# Side-chain replacements in a minibinder against an ESX-1 secretion-associated protein

The target was an ESX-1 secretion-associated protein from *Mycobacteroides*, possibly a single domain of it.

Target sequence: MNPGLNVNPEELKKLAEHLNGTVTEFNATAGHLTQLAGELPRLLQGKAGDAARAAMGEFVTALSELGAEEQRIAEKVSDFAKTFASGESLRATAITQTRNG

Starting binder: ESSVEAFIREKLSEASDVLESLESGDPSPEDVAEFLVDAAETFKELRKNSDDPEAQKLLQEYAEMILEVLAKFAEKN

Backbone model:
Amino acid sequence: MNPGLNVNPEELKKLAEHLNGTVTEFNATAGHLTQLAGELPRLLQGKAGDAARAAMGEFVTALSELGAEEQRIAEKVSDFAKTFASGESLRATAITQTRNG
Amino acid sequence: ESSVEAFIREKLSEASDVLESLESGDPSPEDVAEFLVDAAETFKELRKNSDDPEAQKLLQEYAEMILEVLAKFAEKN
């Protein structure tokens, strides 16, 4: 949106909420996949079944890693938004509106 | 849309076709295993190249479709 970086706490909060929603969905999918992958030896025997089980294990790991990364980003975005909101509130309290612009 | 988003949508269509086959037909366990292996590898590659929020939303949908394929296969067997 802005060619120079302007911080908008509400937009940052919306981004954090989106990331948290994505984290929740990835974690739910990973949990269900973990349960079903445990059944793969019964459902898919032999070399093909072994490959599918291994692939699903790697897939679950990738989902969990993506979820953890998204969670860390969401936390940093949220903390950043709170820092700017606190700074804006302190300036507004002390003098006048800060950076109306 | 980006070329990554277009590719993910193509992969979503492929997964949907597999799911439909499971609902109306009976693909061999080997065909399902092959799909799962290919889908897992595809997901890992797309994750590395999917930075924007729309691509990540589509990637989440792809993961859910992979889950549905496996769940349906398990249900039928």

All structures and binding effects described here were predicted by computation, and none is an experimental finding.

## The contact faces of the second and third helices

In the first mutant, changing binder leucine 36 to methionine was predicted to make the design less potent at binding the target. Leu36, in the second helix, had packed against target Met56. The longer, more flexible methionine gave no reliable model of the complex, so greasiness alone was apparently insufficient here.

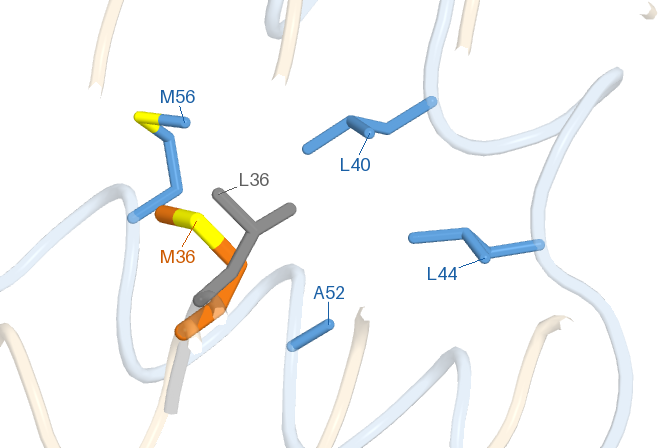
Binder leucine 36 to methionine near target Ala52 and Met56, with the old side chain gray, the new one orange and target residues blue. Throughout, dashed lines are the polar contacts of just the one model drawn; the text follows the consensus of the predictions, so the two can differ.

Against the best design so far, still the starting binder, the arginine 47 to alanine mutant lost heavily on predicted affinity. This second-helix arginine had both leaned on target Leu66 and formed a salt bridge with target Glu69. Alanine offers neither reach nor charge, which may explain why no dependable binding arrangement emerged.

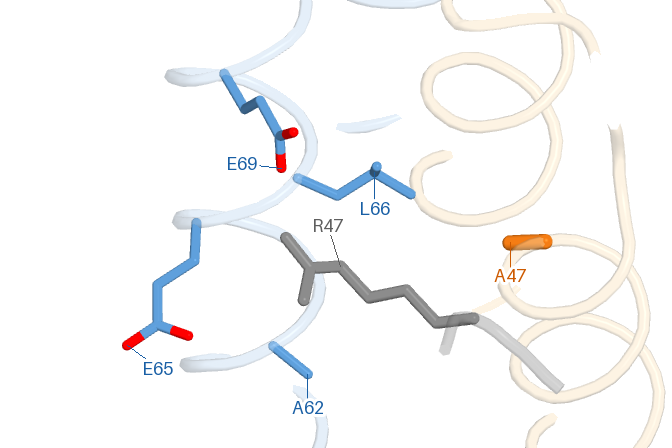
Binder arginine 47 to alanine, overlaid on the earlier design's pose, near target Glu65, Leu66 and Glu69.

The computed outcome of isoleucine 66 to tryptophan was a large loss of binding. From the binder's third helix, Ile66 had rested against target Met56 and Phe59. The mutant could not be placed with confidence, perhaps because the indole ring was too large for that space.

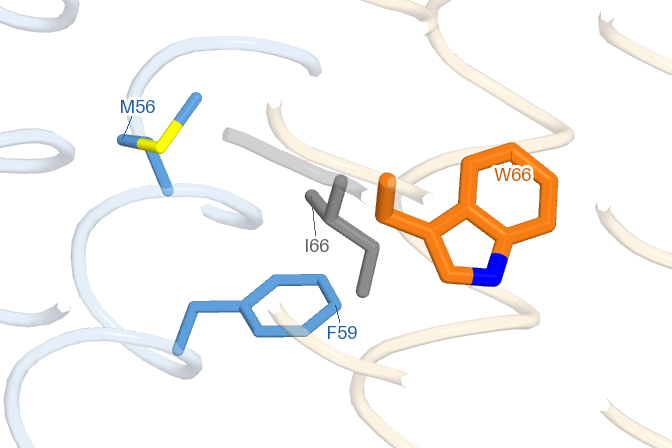
Binder isoleucine 66 to tryptophan, beside target Met56 and Phe59.

Together, valine 37 to threonine and glutamate 64 to glycine seemed to leave predicted complex formation unaffected. Binder Val37 had covered target Ala51, Ala52 and Ala55, whereas the more polar threonine kept only Ala55. Glycine, in the third helix, removed a negative charge near target Glu25 and made no lasting contact. Lost packing and relieved repulsion may have cancelled, or both may have mattered little. Neither replacement was retained.

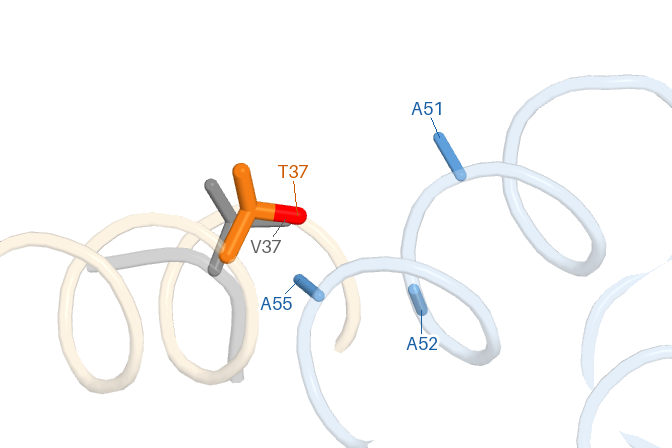
Binder valine 37 to threonine, beside target Ala51, Ala52 and Ala55.

Combining glutamate 30 to leucine with phenylalanine 43 to valine was predicted to render the binder far less potent. Both lay in the second helix. Glu30 had no regular partner, but Phe43 had nestled among target Phe59, Ala62, Leu63 and Leu66. No credible complex was obtained. Losing the ring was the likelier cause, although neither replacement was tested alone.

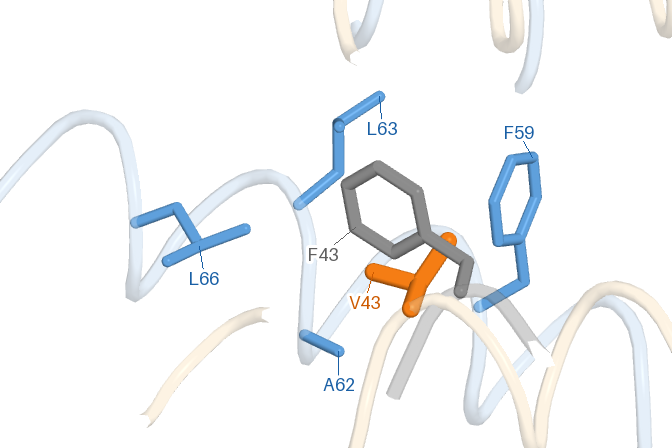
Binder phenylalanine 43 to valine, among target Phe59, Ala62, Leu63 and Leu66.

The leucine 67 to histidine mutant roughly tied with the best design so far on modelled affinity. Histidine met the same target residues from the third helix as leucine had: Thr29, His32 and Leu33. This partly polar patch appeared to accept either side chain, and leucine stayed.

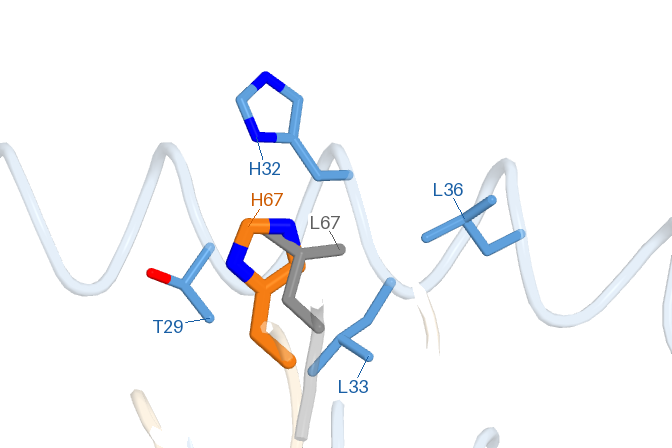
Binder leucine 67 to histidine, beside target Thr29, His32 and Leu33.

## Packing along the helices

The predicted result of glutamine 56 to methionine was a gain in binding. In the binder's third helix, Gln56 had hydrogen-bonded to target Glu70. Methionine gave up that bond but lay against Glu70 and also reached target Phe26 and Leu66. Covering these nonpolar side chains was probably worth more than a hydrogen bond that water could also supply. This mutant became the best design so far, and Met56 was carried forward.

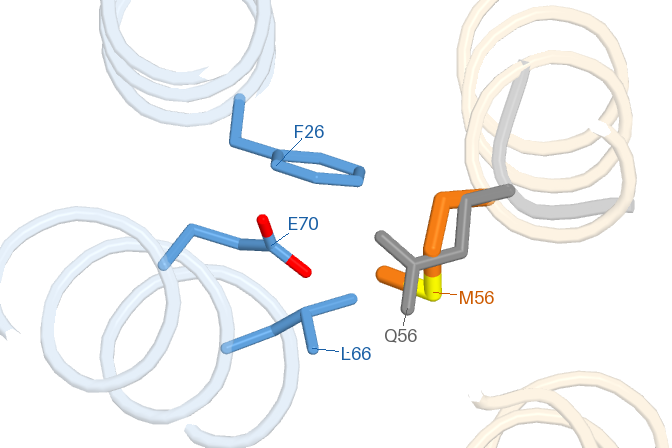
Binder glutamine 56 to methionine, among target Phe26, Leu66 and Glu70.

Relative to that design, alanine 33 to valine seemed to strongly disfavor complex formation in the model. Ala33, in the binder's second helix, had sat against target Ala48, and with valine the position of the binder became uncertain. Two facing alanines let helices approach closely, so a branched side chain may have wedged them apart.

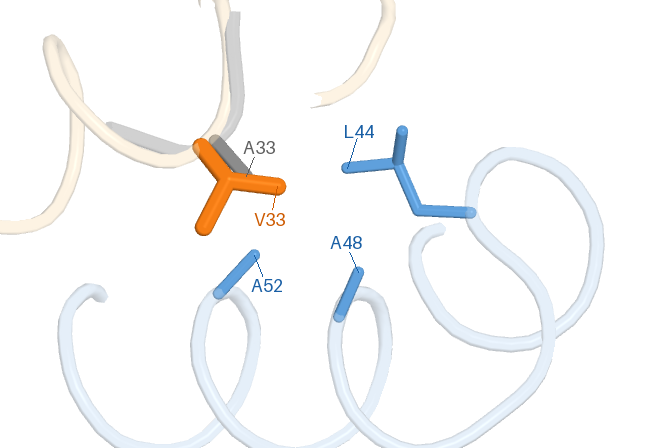
Binder alanine 33 to valine, near target Leu44, Ala48 and Ala52.

Changing leucine 36 to valine was expected to make the binder less potent. The shorter side chain touched target Ala52 in place of target Met56, and binder Leu70 also lost its hold on target Leu36. Since methionine had fared poorly too, the site seemed to suit leucine's particular length and branching.

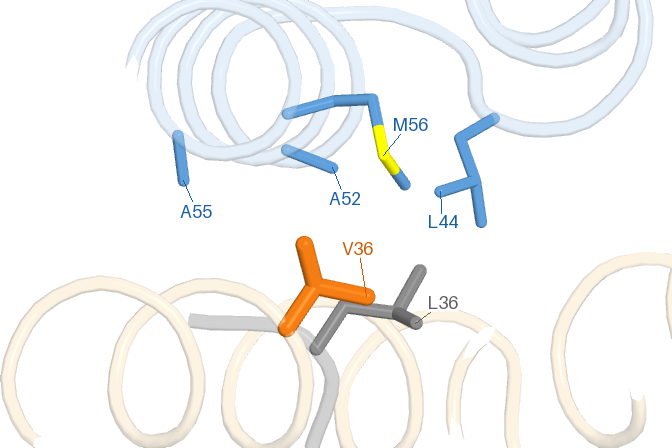
Binder leucine 36 to valine, near target Ala52, Ala55 and Met56.

The mutant carrying leucine 70 to alanine and phenylalanine 73 to isoleucine lost by a wide margin on computed affinity. In the third helix, binder Leu70 had contacted target Leu36, and Phe73 had covered target Leu43 and Leu44. No trustworthy complex remained. Shrinking both probably left this leucine-rich surface underfilled, but their shares of the loss could not be separated.

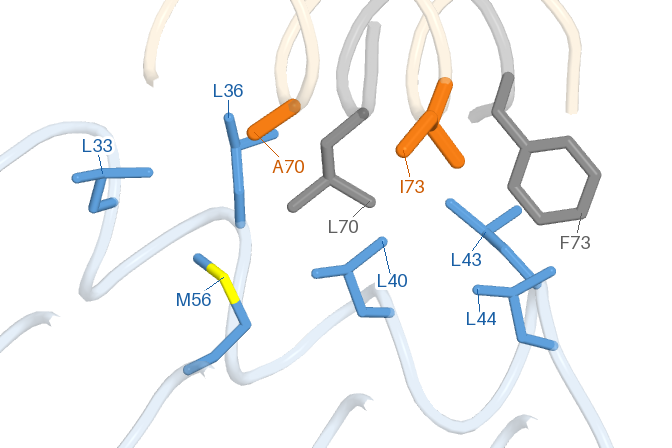
Binder leucine 70 to alanine and phenylalanine 73 to isoleucine, facing target Leu36, Leu40, Leu43 and Leu44.

## Loops, helix ends and charged positions

The modelled outcome of aspartate 26 to glutamate was no real change in binding. Neither side chain at this binder loop position engaged the target consistently, and the charge stayed the same. The replacement was not kept.

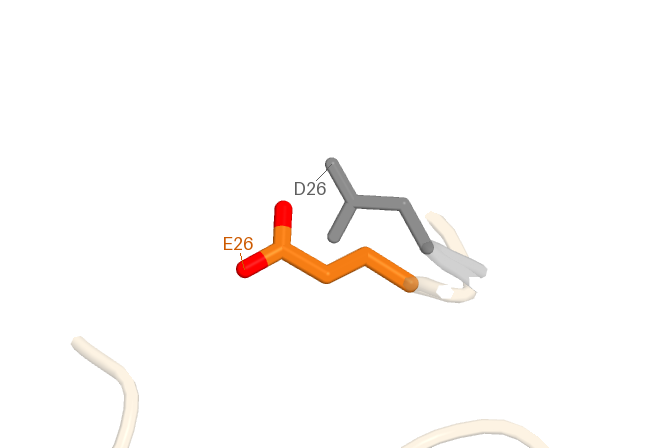
Binder aspartate 26 to glutamate, with no target residue close enough to be drawn.

Asparagine 77 to isoleucine was predicted to work strongly against complex formation. The binder's terminal asparagine had only grazed target Arg42 and Leu43, yet the mutant had no well-defined bound position. Such light contacts did not explain so large an effect.

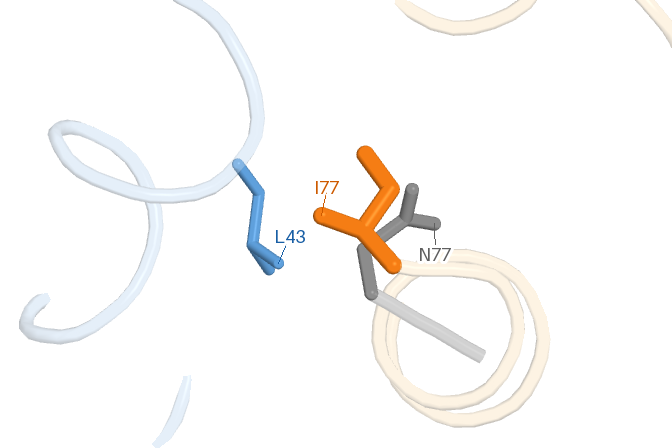
Binder asparagine 77 to isoleucine, near target Leu43.

Pairing leucine 70 to methionine with alanine 71 to leucine was predicted to leave the binder less potent than the best design so far. Near the end of the third helix, Met70 kept the contact with target Leu36 and added target Leu40 and Met56. Leu71 pressed on target Leu36, which alanine had merely brushed. The extra contacts did not account for the loss, though crowding by either replacement was possible.

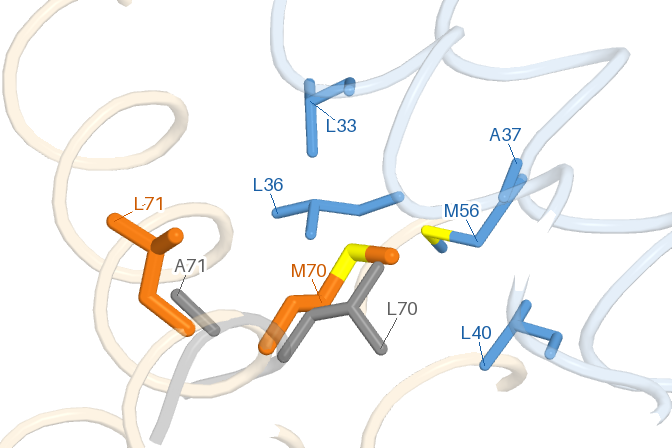
Binder leucine 70 to methionine and alanine 71 to leucine, near target Leu36, Leu40 and Met56.

The lysine 44 to tyrosine mutant fell far behind on predicted affinity. From the binder's second helix, Lys44 had formed a salt bridge with target Glu58. Tyrosine is bulky and uncharged, and the lack of a convincing complex suggested that this site needed the flexible, positive side chain.

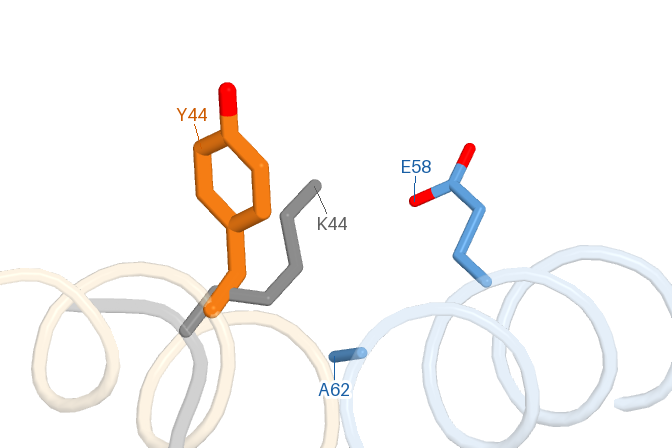
Binder lysine 44 to tyrosine, beside target Glu58 and Ala62.

The computed result of alanine 33 to histidine together with glutamate 64 to lysine was a severe loss of binding. Binder Ala33 had abutted target Ala48, while Glu64 had only skimmed target Glu25 and Thr29. The model found no secure placement for the mutant. The earlier valine result cast suspicion on the added bulk at position 33.

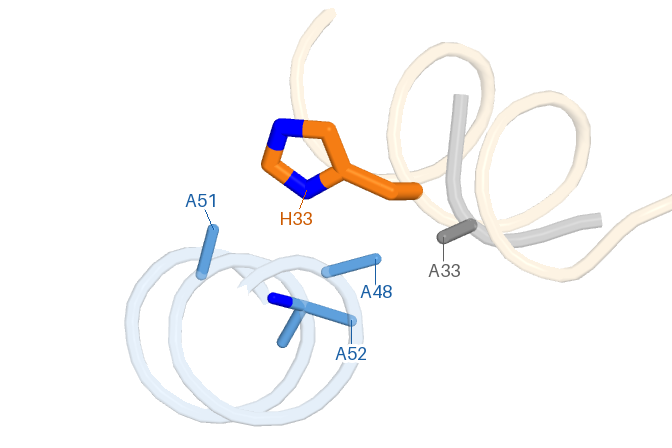
Binder alanine 33 to histidine, near target Ala48, Ala51 and Ala52.

On its own, glutamate 64 to lysine seemed to leave modelled complex formation unchanged. Lysine touched target Thr29 lightly and formed no salt bridge with target Glu25, so it was not adopted. Its neutrality pointed to histidine 33 as the source of the preceding loss.

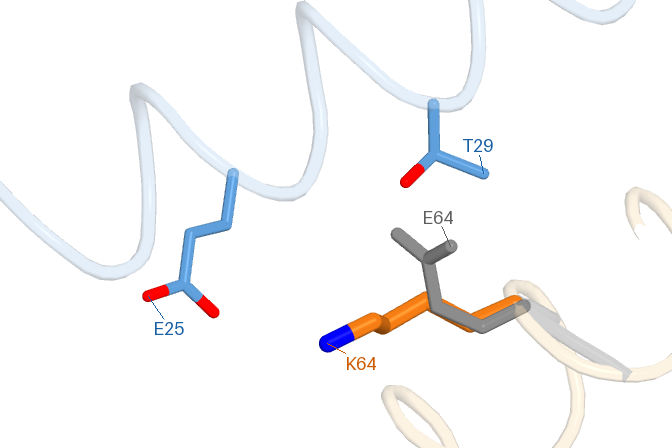
Binder glutamate 64 to lysine, near target Glu25 and Thr29.

## The nonpolar face of the third helix

Introducing glutamine 60 to leucine with isoleucine 66 to valine was predicted to render the binder more potent. Like glutamine before it, binder Leu60 lay on target Glu25 and Phe26, but it offered the aromatic ring a wholly nonpolar side chain. Val66 kept target Phe59 while losing the contact with target Met56. Either better covering of Phe26 or eased crowding at position 66 could have contributed. Both replacements were carried forward in the new best design so far.

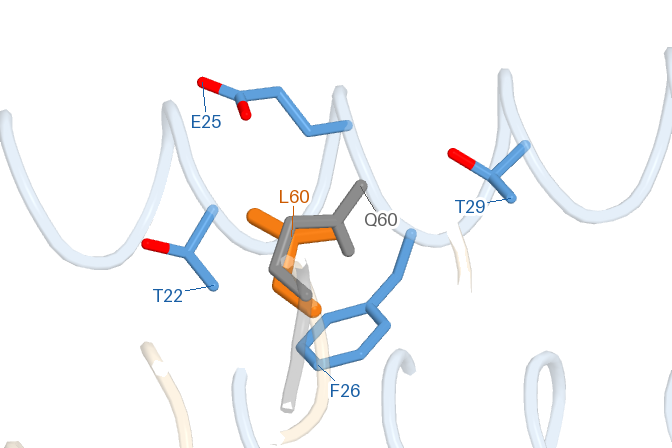
Binder glutamine 60 to leucine, beside target Glu25, Phe26 and Thr29.

Against that design, the phenylalanine 73 to tryptophan mutant won on predicted affinity. The larger ring held on to target Leu43 and Leu44 and extended to target Leu40, probably filling the leucine cluster more completely. Elsewhere, binder Leu67 gained a contact with target Leu36 and binder Ala74 with target Glu39, while binder Ala33 left target Ala48, suggesting a small shift of the whole binder. Trp73 was retained.

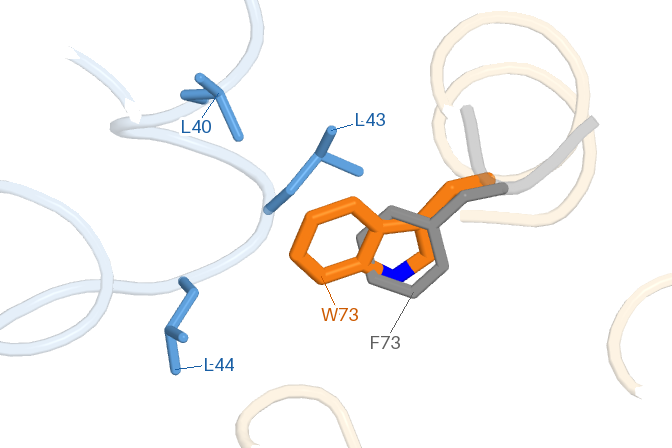
Binder phenylalanine 73 to tryptophan, among target Leu40, Leu43 and Leu44.

## What the target wants from a binder

The best design overall carried Met56, Leu60, Val66 and Trp73. Its interface was modelled with confidence, and it was predicted to bind far better than the starting binder.

Final binder: ESSVEAFIREKLSEASDVLESLESGDPSPEDVAEFLVDAAETFKELRKNSDDPEAMKLLLEYAEMVLEVLAKWAEKN

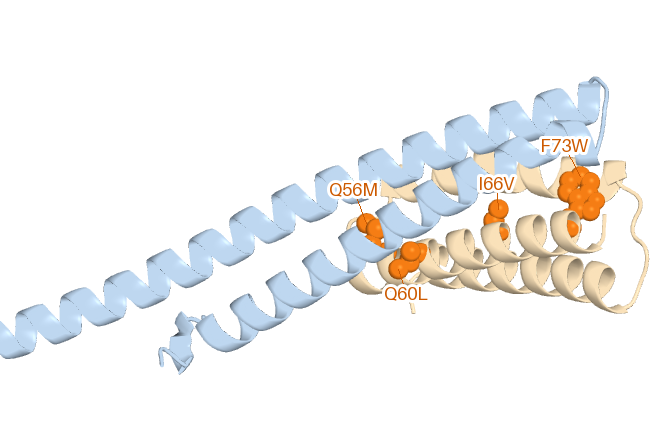
The final complex, with the target pale blue, the binder pale orange and the side chains that differ from the start as orange spheres.

The predictions favored nonpolar side chains sized to each site. Binder position 73 suited tryptophan, against target Leu40, Leu43 and Leu44, and position 56 suited methionine, between target Phe26 and Leu66. Leucine was preferred at 36, beside target Met56, and valine or isoleucine at 66, against target Phe59. Leu60, Leu70 and the ring of Phe43 also carried the interface, although they were varied only in paired replacements.

Two positive charges on the binder appeared worth preserving: Lys44, paired with target Glu58, and Arg47, which paired with target Glu69 at the start and Glu65 in the final model. Binder positions 26, 37, 64 and 67 tolerated the alternatives tried, without predicted benefit.

The models argued against enlarging binder Ala33, placing tryptophan at 66 or isoleucine at 77, and either shrinking positions 70 and 73 together or enlarging 70 and 71 together. Added nonpolar surface was favored only at particular sites, apparently where the target offered both room and a nonpolar partner.